# An antibody on an archaeal ArsR-family regulator: questions at the interface

What does this binder have to cover? The target is an ArsR family transcriptional regulator from Archaea, and the sequence here may be only one domain of it. The covered surface is mixed: helices carrying charged and polar groups, strands offering greasy side chains, and loops rich in lysine. The binder is an antibody Fv, a heavy chain (H:) and a light chain (L:). Every structure and every outcome below is a computer estimate, and none has been checked by experiment.

Target: MINSIIDILIQNKGEILDKRLEELLKKSFPYINPLILEEFFMKLESLGVIHVFRVSKNKKMIVLNKRNNVIKGRIETELP

Starting binder: VH: EVQLVESGGGLVQPGGSLRLSCAASGFTIIGYAFNWVRQAPGKGLEWVSYISATGRYIYYADSVKGRFTISRDNAKNSLYLQMNSLRAEDTAVYYCARYLIDEDEGYNLIALAYWGQGTLVTVSS VL: DIVMTQSPLSLPVTPGEPASISCRSSQSLVGPVGETHLDWYLQKPGQSPQLLIYLVSNRFSGVPDRFSGSGSGTDFTLKISRVEAEDVGVYYCMQSNVVSTFGQGTRLEIK

Structure prediction before any mutation:
Amino acid sequence: MINSIIDILIQNKGEILDKRLEELLKKSFPYINPLILEEFFMKLESLGVIHVFRVSKNKKMIVLNKRNNVIKGRIETELP
Amino acid sequence: EVQLVESGGGLVQPGGSLRLSCAASGFTIIGYAFNWVRQAPGKGLEWVSYISATGRYIYYADSVKGRFTISRDNAKNSLYLQMNSLRAEDTAVYYCARYLIDEDEGYNLIALAYWGQGTLVTVSS
Amino acid sequence: DIVMTQSPLSLPVTPGEPASISCRSSQSLVGPVGETHLDWYLQKPGQSPQLLIYLVSNRFSGVPDRFSGSGSGTDFTLKISRVEAEDVGVYYCMQSNVVSTFGQGTRLEIK
């Protein structure tokens, strides 16, 4: 699932709304729910893979951390 | 209700500079991503630049990379395109366009649902 | 890097008859979760572009159901079941996976 989160973020130019990410992930991982997804966000943020920004009360933007060494390499090869 | 208005176009000599503005009204630009798209007279649409909702991701077409700079100012509810080292092939109508975001379902970056009227840039000696 | 090729480039149509526009990408547009970022736009004479179809087959709000989109992978089609006079203009496909690119456009005109 972590690789799918990263792949979806790259396809969406580095950023995606949390609800949209959940919808896309459910197509391959029907067992996910907001609690499971929040656990993945906390883990990925603590590892410096993503940043989570509140856009409004009910919207979060999930953002790839382009300063992470693994992410930086993928951005340089897969994004313009 | 949702409106985008481009301005700052005009006549400029090759090697000159212009700064285009895109003023948004009827919504706040916070949380939205945008493109600049251009159309040379009698020609098709060409993507120019993209800026993400947070401003952390910015992309340019190869034809403008290093010469153009996209930016956003959330406080002024506006987007900008700084165009330097202008060439004759940069002559076009320039549009700003906002991505479709489904407010209820959280969709983003799907398609360009809202476009301005465009501003004409003419690069000529 | 992804080239979008439309055909035909000019499409004269008799009112009331169907029209079909092809769009082909140089690479597969299928993403890792199966979503395909292929959209269709119409630019009517003297106007800004307007969104018709997003994500291959979804009609944007207010678009008549005589417009439909289909396709997968590299081959996509916009169909108009019965062309009306208001449908005149230039139709563009656009891909937006990594770098956005438009097709060359298809000029639809009434015979």

Numbering runs sequentially along each chain, so it won't match the usual antibody schemes. In the starting model, the heavy chain's second loop (CDR-H2) lies along the target's K13, E15, F53, L64 and K66. Its third loop (CDR-H3) reaches the target's N12, L17, R20 and E23. The light chain covers the target's D7, I8, Q11, L24 and P80, and L:E35 forms a salt bridge with the target's R20. The starting binder is the first incumbent, and each trial is judged against whichever design then holds that place.

1. How does predicted affinity change with L:N97Y? It holds steady, and the incumbent stays. This residue is in CDR-L3, where the asparagine's side chain hydrogen-bonds to the target's Q11. The tyrosine lies against that same Q11 and bonds to it through its backbone instead. Both side chains are polar, so either can plausibly live beside a glutamine. Nearby, L:E35 loses its own backbone bond to Q11, so there is some give as well as take.

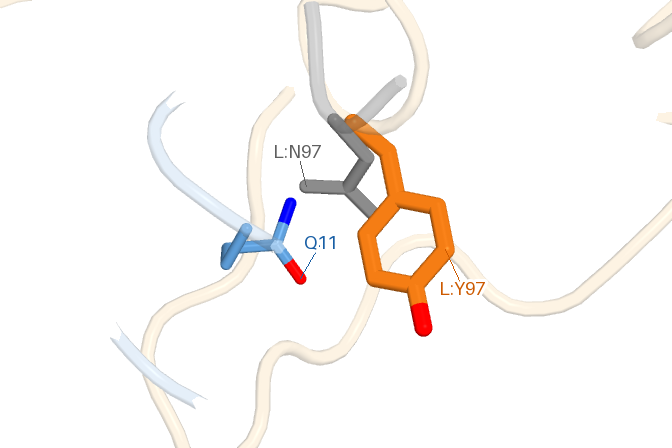
Close-up of L:N97Y beside the target's Q11, with the old side chain in gray, the new one in orange and the target in blue. Throughout, dashed lines are the polar contacts of just the one model drawn; a bond that most other predictions lack is treated as absent in the text.

2. Should we worry that L:E35D might wreck binding? No, the model leaves binding about where it was, and the incumbent stays. In CDR-L1, the glutamate forms a salt bridge with the target's R20, bonds to Q11 through its backbone and rests against L24. The shorter aspartate gives up Q11 and L24 but keeps R20 and adds a salt bridge to the target's K27. The likely reason for the tie is that the negative charge, which suits this basic patch, survives the replacement.

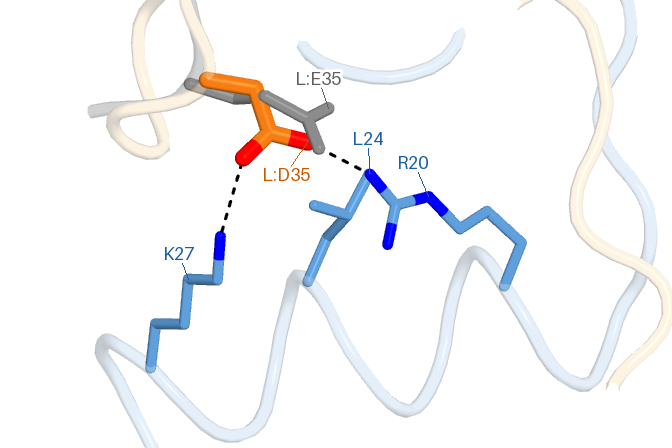
Close-up of L:E35D with the target's R20, L24 and K27.

3. Would you expect H:R56Y to loosen the binder's hold? No, the hold is predicted to tighten, and this variant becomes the incumbent. In CDR-H2, the arginine lies against the target's F53 and bonds to K66 through its backbone. The tyrosine keeps that backbone bond, and its side chain adds hydrogen bonds to N65 and to the backbone of K66 while covering H51, V63, N65 and K66. A side chain both aromatic and polar probably suits a patch that mixes greasy and polar groups.

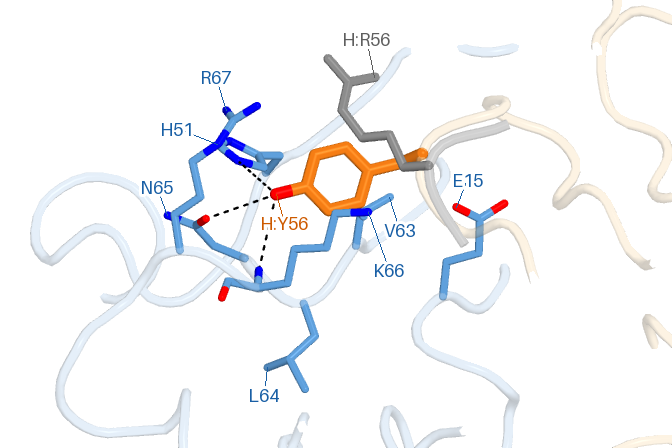
Close-up of H:R56Y with the target's E15, H51, V63, L64, N65, K66 and R67.

4. Is the H:T54M variant a downgrade from the incumbent? Yes, it is predicted to bind less well, so the incumbent stays. H:T54, also in CDR-H2, hydrogen-bonds to the target's E15 through both side chain and backbone, and touches F53 and M61. Methionine keeps the backbone bond and gains contact with V63, but it can't replace the side-chain bond to E15. That loss is the probable reason, though H:Y56 also loses its side-chain bonds to N65 and the backbone of K66.

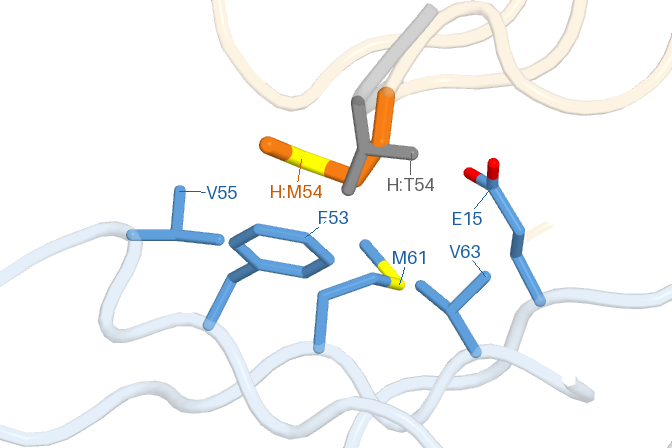
Close-up of H:T54M with the target's E15, F53, V55, M61 and V63.

5. Which binds the target more strongly, the L:S96F variant or the incumbent? The incumbent, by prediction, and it stays. This CDR-L3 serine bonds to the target's K13 through its backbone. The phenylalanine loses that bond and only grazes Q11 and K13. A large greasy ring probably gains little beside such polar neighbors. Farther away, the salt bridge between H:E103 and the target's K59 also disappears from the model.

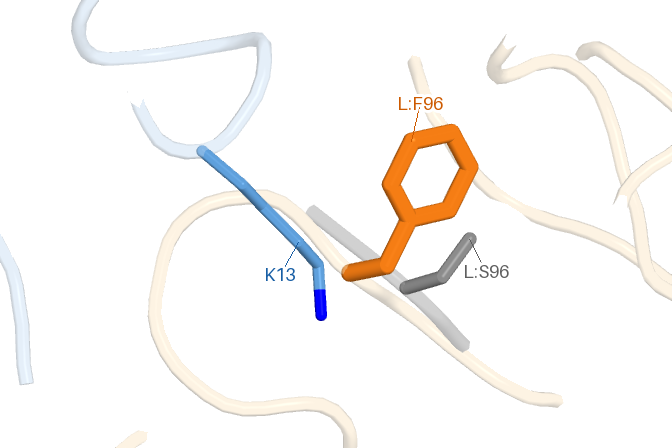
Close-up of L:S96F with the target's K13.

6. True or false: making H:I30W and H:T54P together would cost the binder some of its binding? True, and the predicted loss is large; the incumbent stays. H:I30, in CDR-H1, only skims the target's V55, and the tryptophan does no more. At 54, proline still touches F53 and M61, but both hydrogen bonds to E15 and the contact with it are gone. Proline's side chain can't hydrogen-bond, which may matter here. Still, the two replacements came together, so the blame can't be divided with certainty.

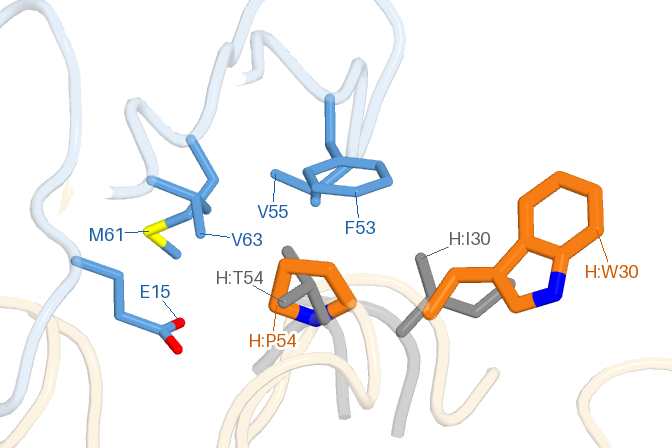
Close-up of H:I30W and H:T54P with the target's E15, F53, V55, M61 and V63.

7. What happens to predicted affinity with H:T54I? It falls, and the incumbent stays. Isoleucine is close to threonine in size but has no hydroxyl. It keeps the backbone bond to the target's E15 and the contact with F53, yet loses the side-chain bond to E15 and the contact with M61. The missing polar group is the likeliest culprit. H:Y107 picks up L17 and M61 but leaves R20, and that exchange evidently doesn't make up the difference.

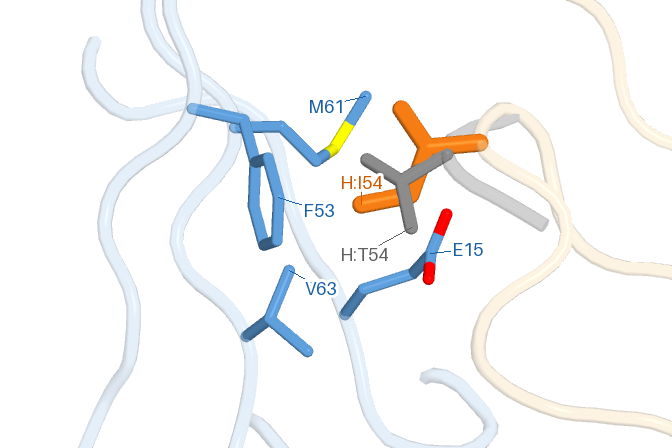
Close-up of H:T54I with the target's E15, F53, M61 and V63.

8. Should we worry about H:Y56L? Yes, binding is predicted to worsen, and the incumbent stays. The tyrosine spans the target's H51, V63, N65 and K66, with side-chain hydrogen bonds to N65 and the backbone of K66. Leucine keeps only the backbone bond to K66 and a contact with F53. It is greasy enough for part of this patch, but it can't form the polar bonds, which probably explains the drop. A new salt bridge from L:E35 to the target's K27 doesn't rescue it.

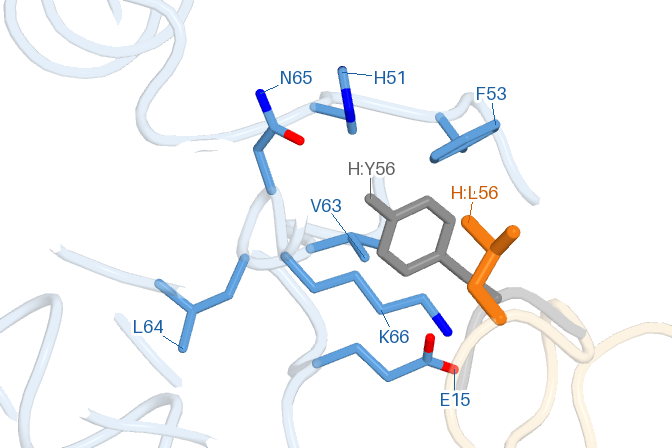
Close-up of H:Y56L with the target's E15, H51, F53, V63, L64, N65 and K66.

9. Would H:E105P loosen the binder's hold? No, the hold is predicted to be essentially unchanged, and the incumbent stays. This CDR-H3 glutamate has only a fleeting contact with the target's E23, a residue of the same charge. The proline has no lasting contact at all. One might hope that removing a like charge would help, but no gain is predicted, perhaps because the side chain was doing so little either way.

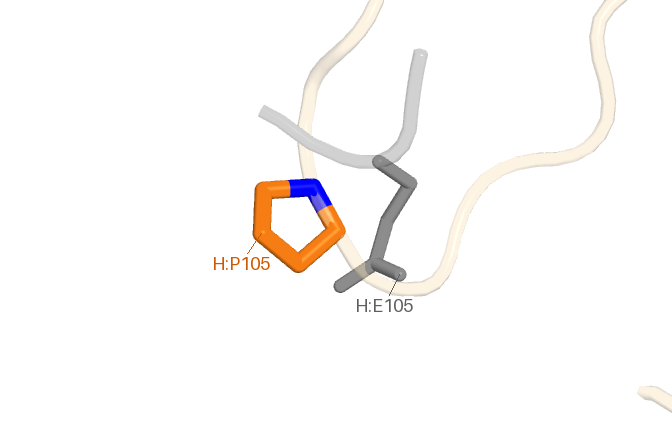
Close-up of H:E105P, where no target residue is close enough to be drawn.

10. Is the H:Y56N variant a downgrade? Yes, by prediction, so the incumbent stays. Where leucine was greasy without being polar, asparagine is polar without being aromatic. It keeps the backbone bond to the target's K66 and touches V63, but the contacts with H51, N65 and K66 go, as do the tyrosine's side-chain bonds. The smaller side chain probably can't cover the same ground.

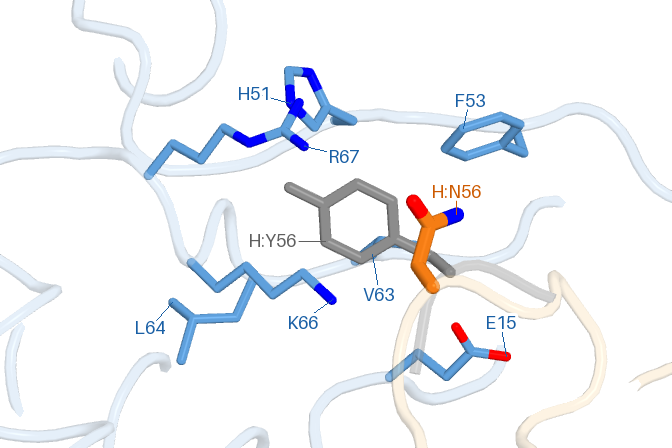
Close-up of H:Y56N with the target's H51, F53, V63, K66 and nearby residues.

11. Which is stronger, the incumbent or a variant carrying both L:P32V and L:V98G? The variant is predicted to be stronger, and it becomes the incumbent. In CDR-L1, the proline touches only the target's Q11; the valine reaches D7, I8 and Q11 and adds a backbone bond to Q11. In CDR-L3, the old valine rests against P80, while the glycine just brushes K13. Valine beside I8 is a sensible greasy match, but the pair was made together, so neither replacement can claim the gain. It comes despite the loss of H:E103's contacts with K59.

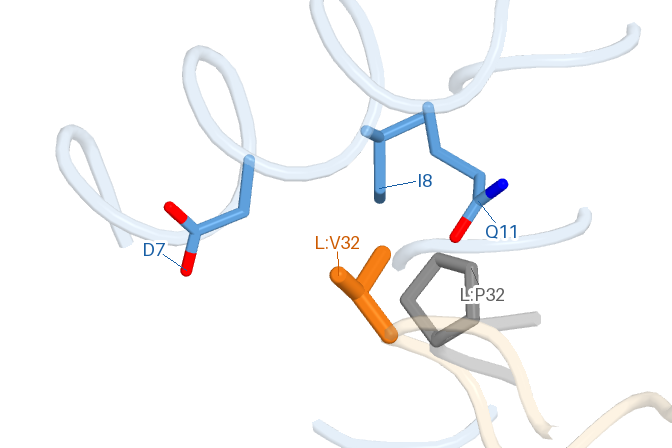
Close-up of L:P32V with the target's D7, I8 and Q11.

12. True or false: H:N108H would cost the binder some of its binding? False; binding is predicted to be retained at about the same level, and the incumbent stays. The CDR-H3 asparagine lies against the target's R20. Histidine does the same and adds a hydrogen bond to it, while H:I30 loses its contact with V55. One polar side chain has replaced another, which may be why so little changes. An extra bond in a model doesn't guarantee a better prediction.

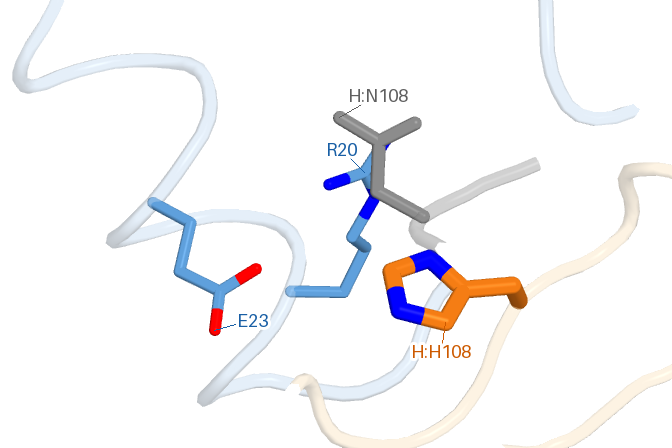
Close-up of H:N108H with the target's R20 and E23, the old binder laid onto the new pose.

13. How does predicted affinity change with H:L109G? It rises, and this variant becomes the incumbent. The CDR-H3 leucine sits against the target's N12; the glycine has no side chain to offer and merely skims K13. A greasy leucine beside a polar asparagine was probably worth little, so losing it may cost little. Why the design should improve is less clear: H:Y107 gains contact with R20 as H:N108 loses it, and the contacts don't settle the matter.

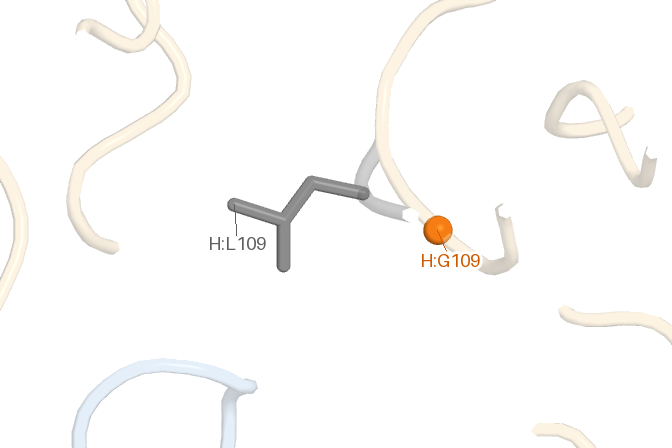
Close-up of H:L109G, the old binder laid onto the new pose, where no target residue is close enough to be drawn.

14. Should H:T54Y worry us? Yes, a large loss of binding is predicted, and the incumbent stays. Tyrosine has a hydroxyl, as threonine does, but it is much bigger. It touches the target's F53 and M61 yet loses both hydrogen bonds to E15 and the contact with it. The neighboring H:Y56 also loses its bond to the backbone of K66. The ring is probably too bulky for this spot, so having a hydroxyl isn't enough.

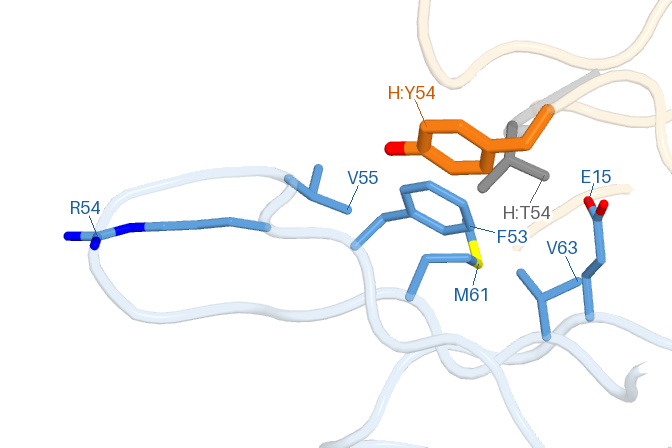
Close-up of H:T54Y with the target's E15, F53, R54, V55, M61 and V63.

15. Would L:G98Y loosen the hold? Yes, it is predicted to loosen, and the incumbent stays. The glycine now bonds to the target's K13 through its backbone. Tyrosine loses that bond and makes only glancing contact with I10, K13, E78 and L79, while L:V32 comes away from I8. The likely trouble is size: a large side chain arrives without finding a firm place to rest.

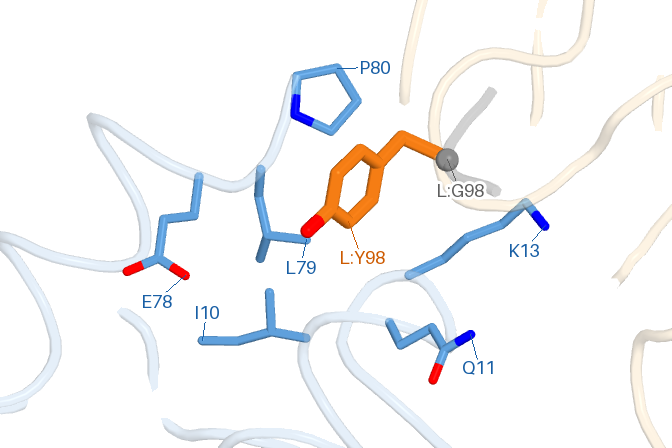
Close-up of L:G98Y with the target's I10, Q11, K13, E78, L79 and P80.

16. Is the H:T54R variant a downgrade? Yes, and a severe one by prediction, so the incumbent stays. A positive charge beside the target's E15 sounds attractive. In the model, arginine keeps the backbone bond and the contact with E15, but forms no salt bridge and loses both threonine's side-chain bond and the contact with M61. Those losses probably hurt, though the contacts alone don't show why the fall is so steep.

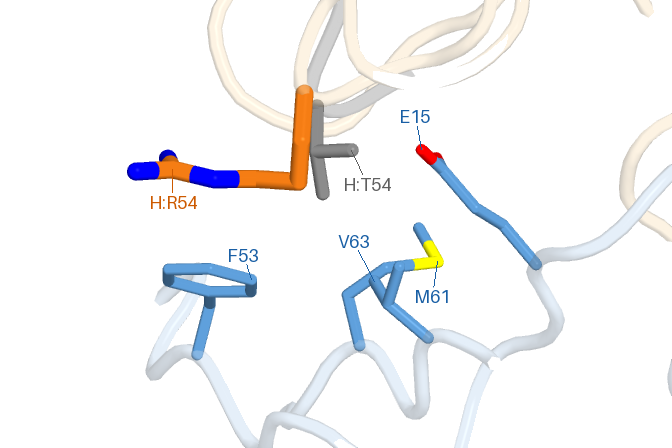
Close-up of H:T54R with the target's E15, F53, M61 and V63.

So which design is left standing? It is the starting binder with H:R56Y, L:P32V, L:V98G and H:L109G, and it is predicted to bind far better than the start.

Final binder: VH: EVQLVESGGGLVQPGGSLRLSCAASGFTIIGYAFNWVRQAPGKGLEWVSYISATGYYIYYADSVKGRFTISRDNAKNSLYLQMNSLRAEDTAVYYCARYLIDEDEGYNGIALAYWGQGTLVTVSS VL: DIVMTQSPLSLPVTPGEPASISCRSSQSLVGVVGETHLDWYLQKPGQSPQLLIYLVSNRFSGVPDRFSGSGSGTDFTLKISRVEAEDVGVYYCMQSNGVSTFGQGTRLEIK

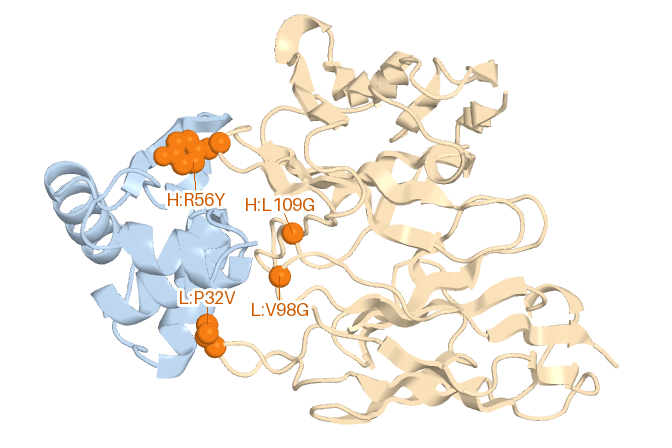
The whole final complex, with the target in pale blue, the binder in pale orange and the side chains that differ from the start as orange spheres.

What, then, does this target want from a binder? The predictions favor a CDR-H2 that meets E15 with something small and polar. Threonine at H:54 outdoes methionine, isoleucine, tyrosine and arginine there, and proline also fares badly, though it was tried only alongside H:I30W. All five lose the side-chain hydrogen bond to E15. Neither grease, nor bulk, nor a positive charge makes up for it.

At H:56, the strip around H51, V63, N65 and K66 favors tyrosine, which is broad, aromatic and able to hydrogen-bond. Arginine, leucine and asparagine each do only part of that job.

On the light chain, an acid at L:35 suits the basic pair R20 and K27, and glutamate and aspartate look interchangeable. Near K13, the predictions favor small residues: serine over phenylalanine at L:96, and glycine over tyrosine at L:98. Valine at L:32 fits well against I8, but its benefit was never separated from that of glycine at L:98.

Some positions are forgiving. L:97 accepts asparagine or tyrosine, H:108 asparagine or histidine, and H:105 glutamate or proline, all with little predicted change. At H:109, glycine is favored over leucine, for reasons the contacts leave open. H:Y57 and H:Y59 hold wide contacts in the final model, but they were never varied, so their importance is only an inference. The main things to avoid are disturbing the threonine at E15 and crowding K13 with large rings.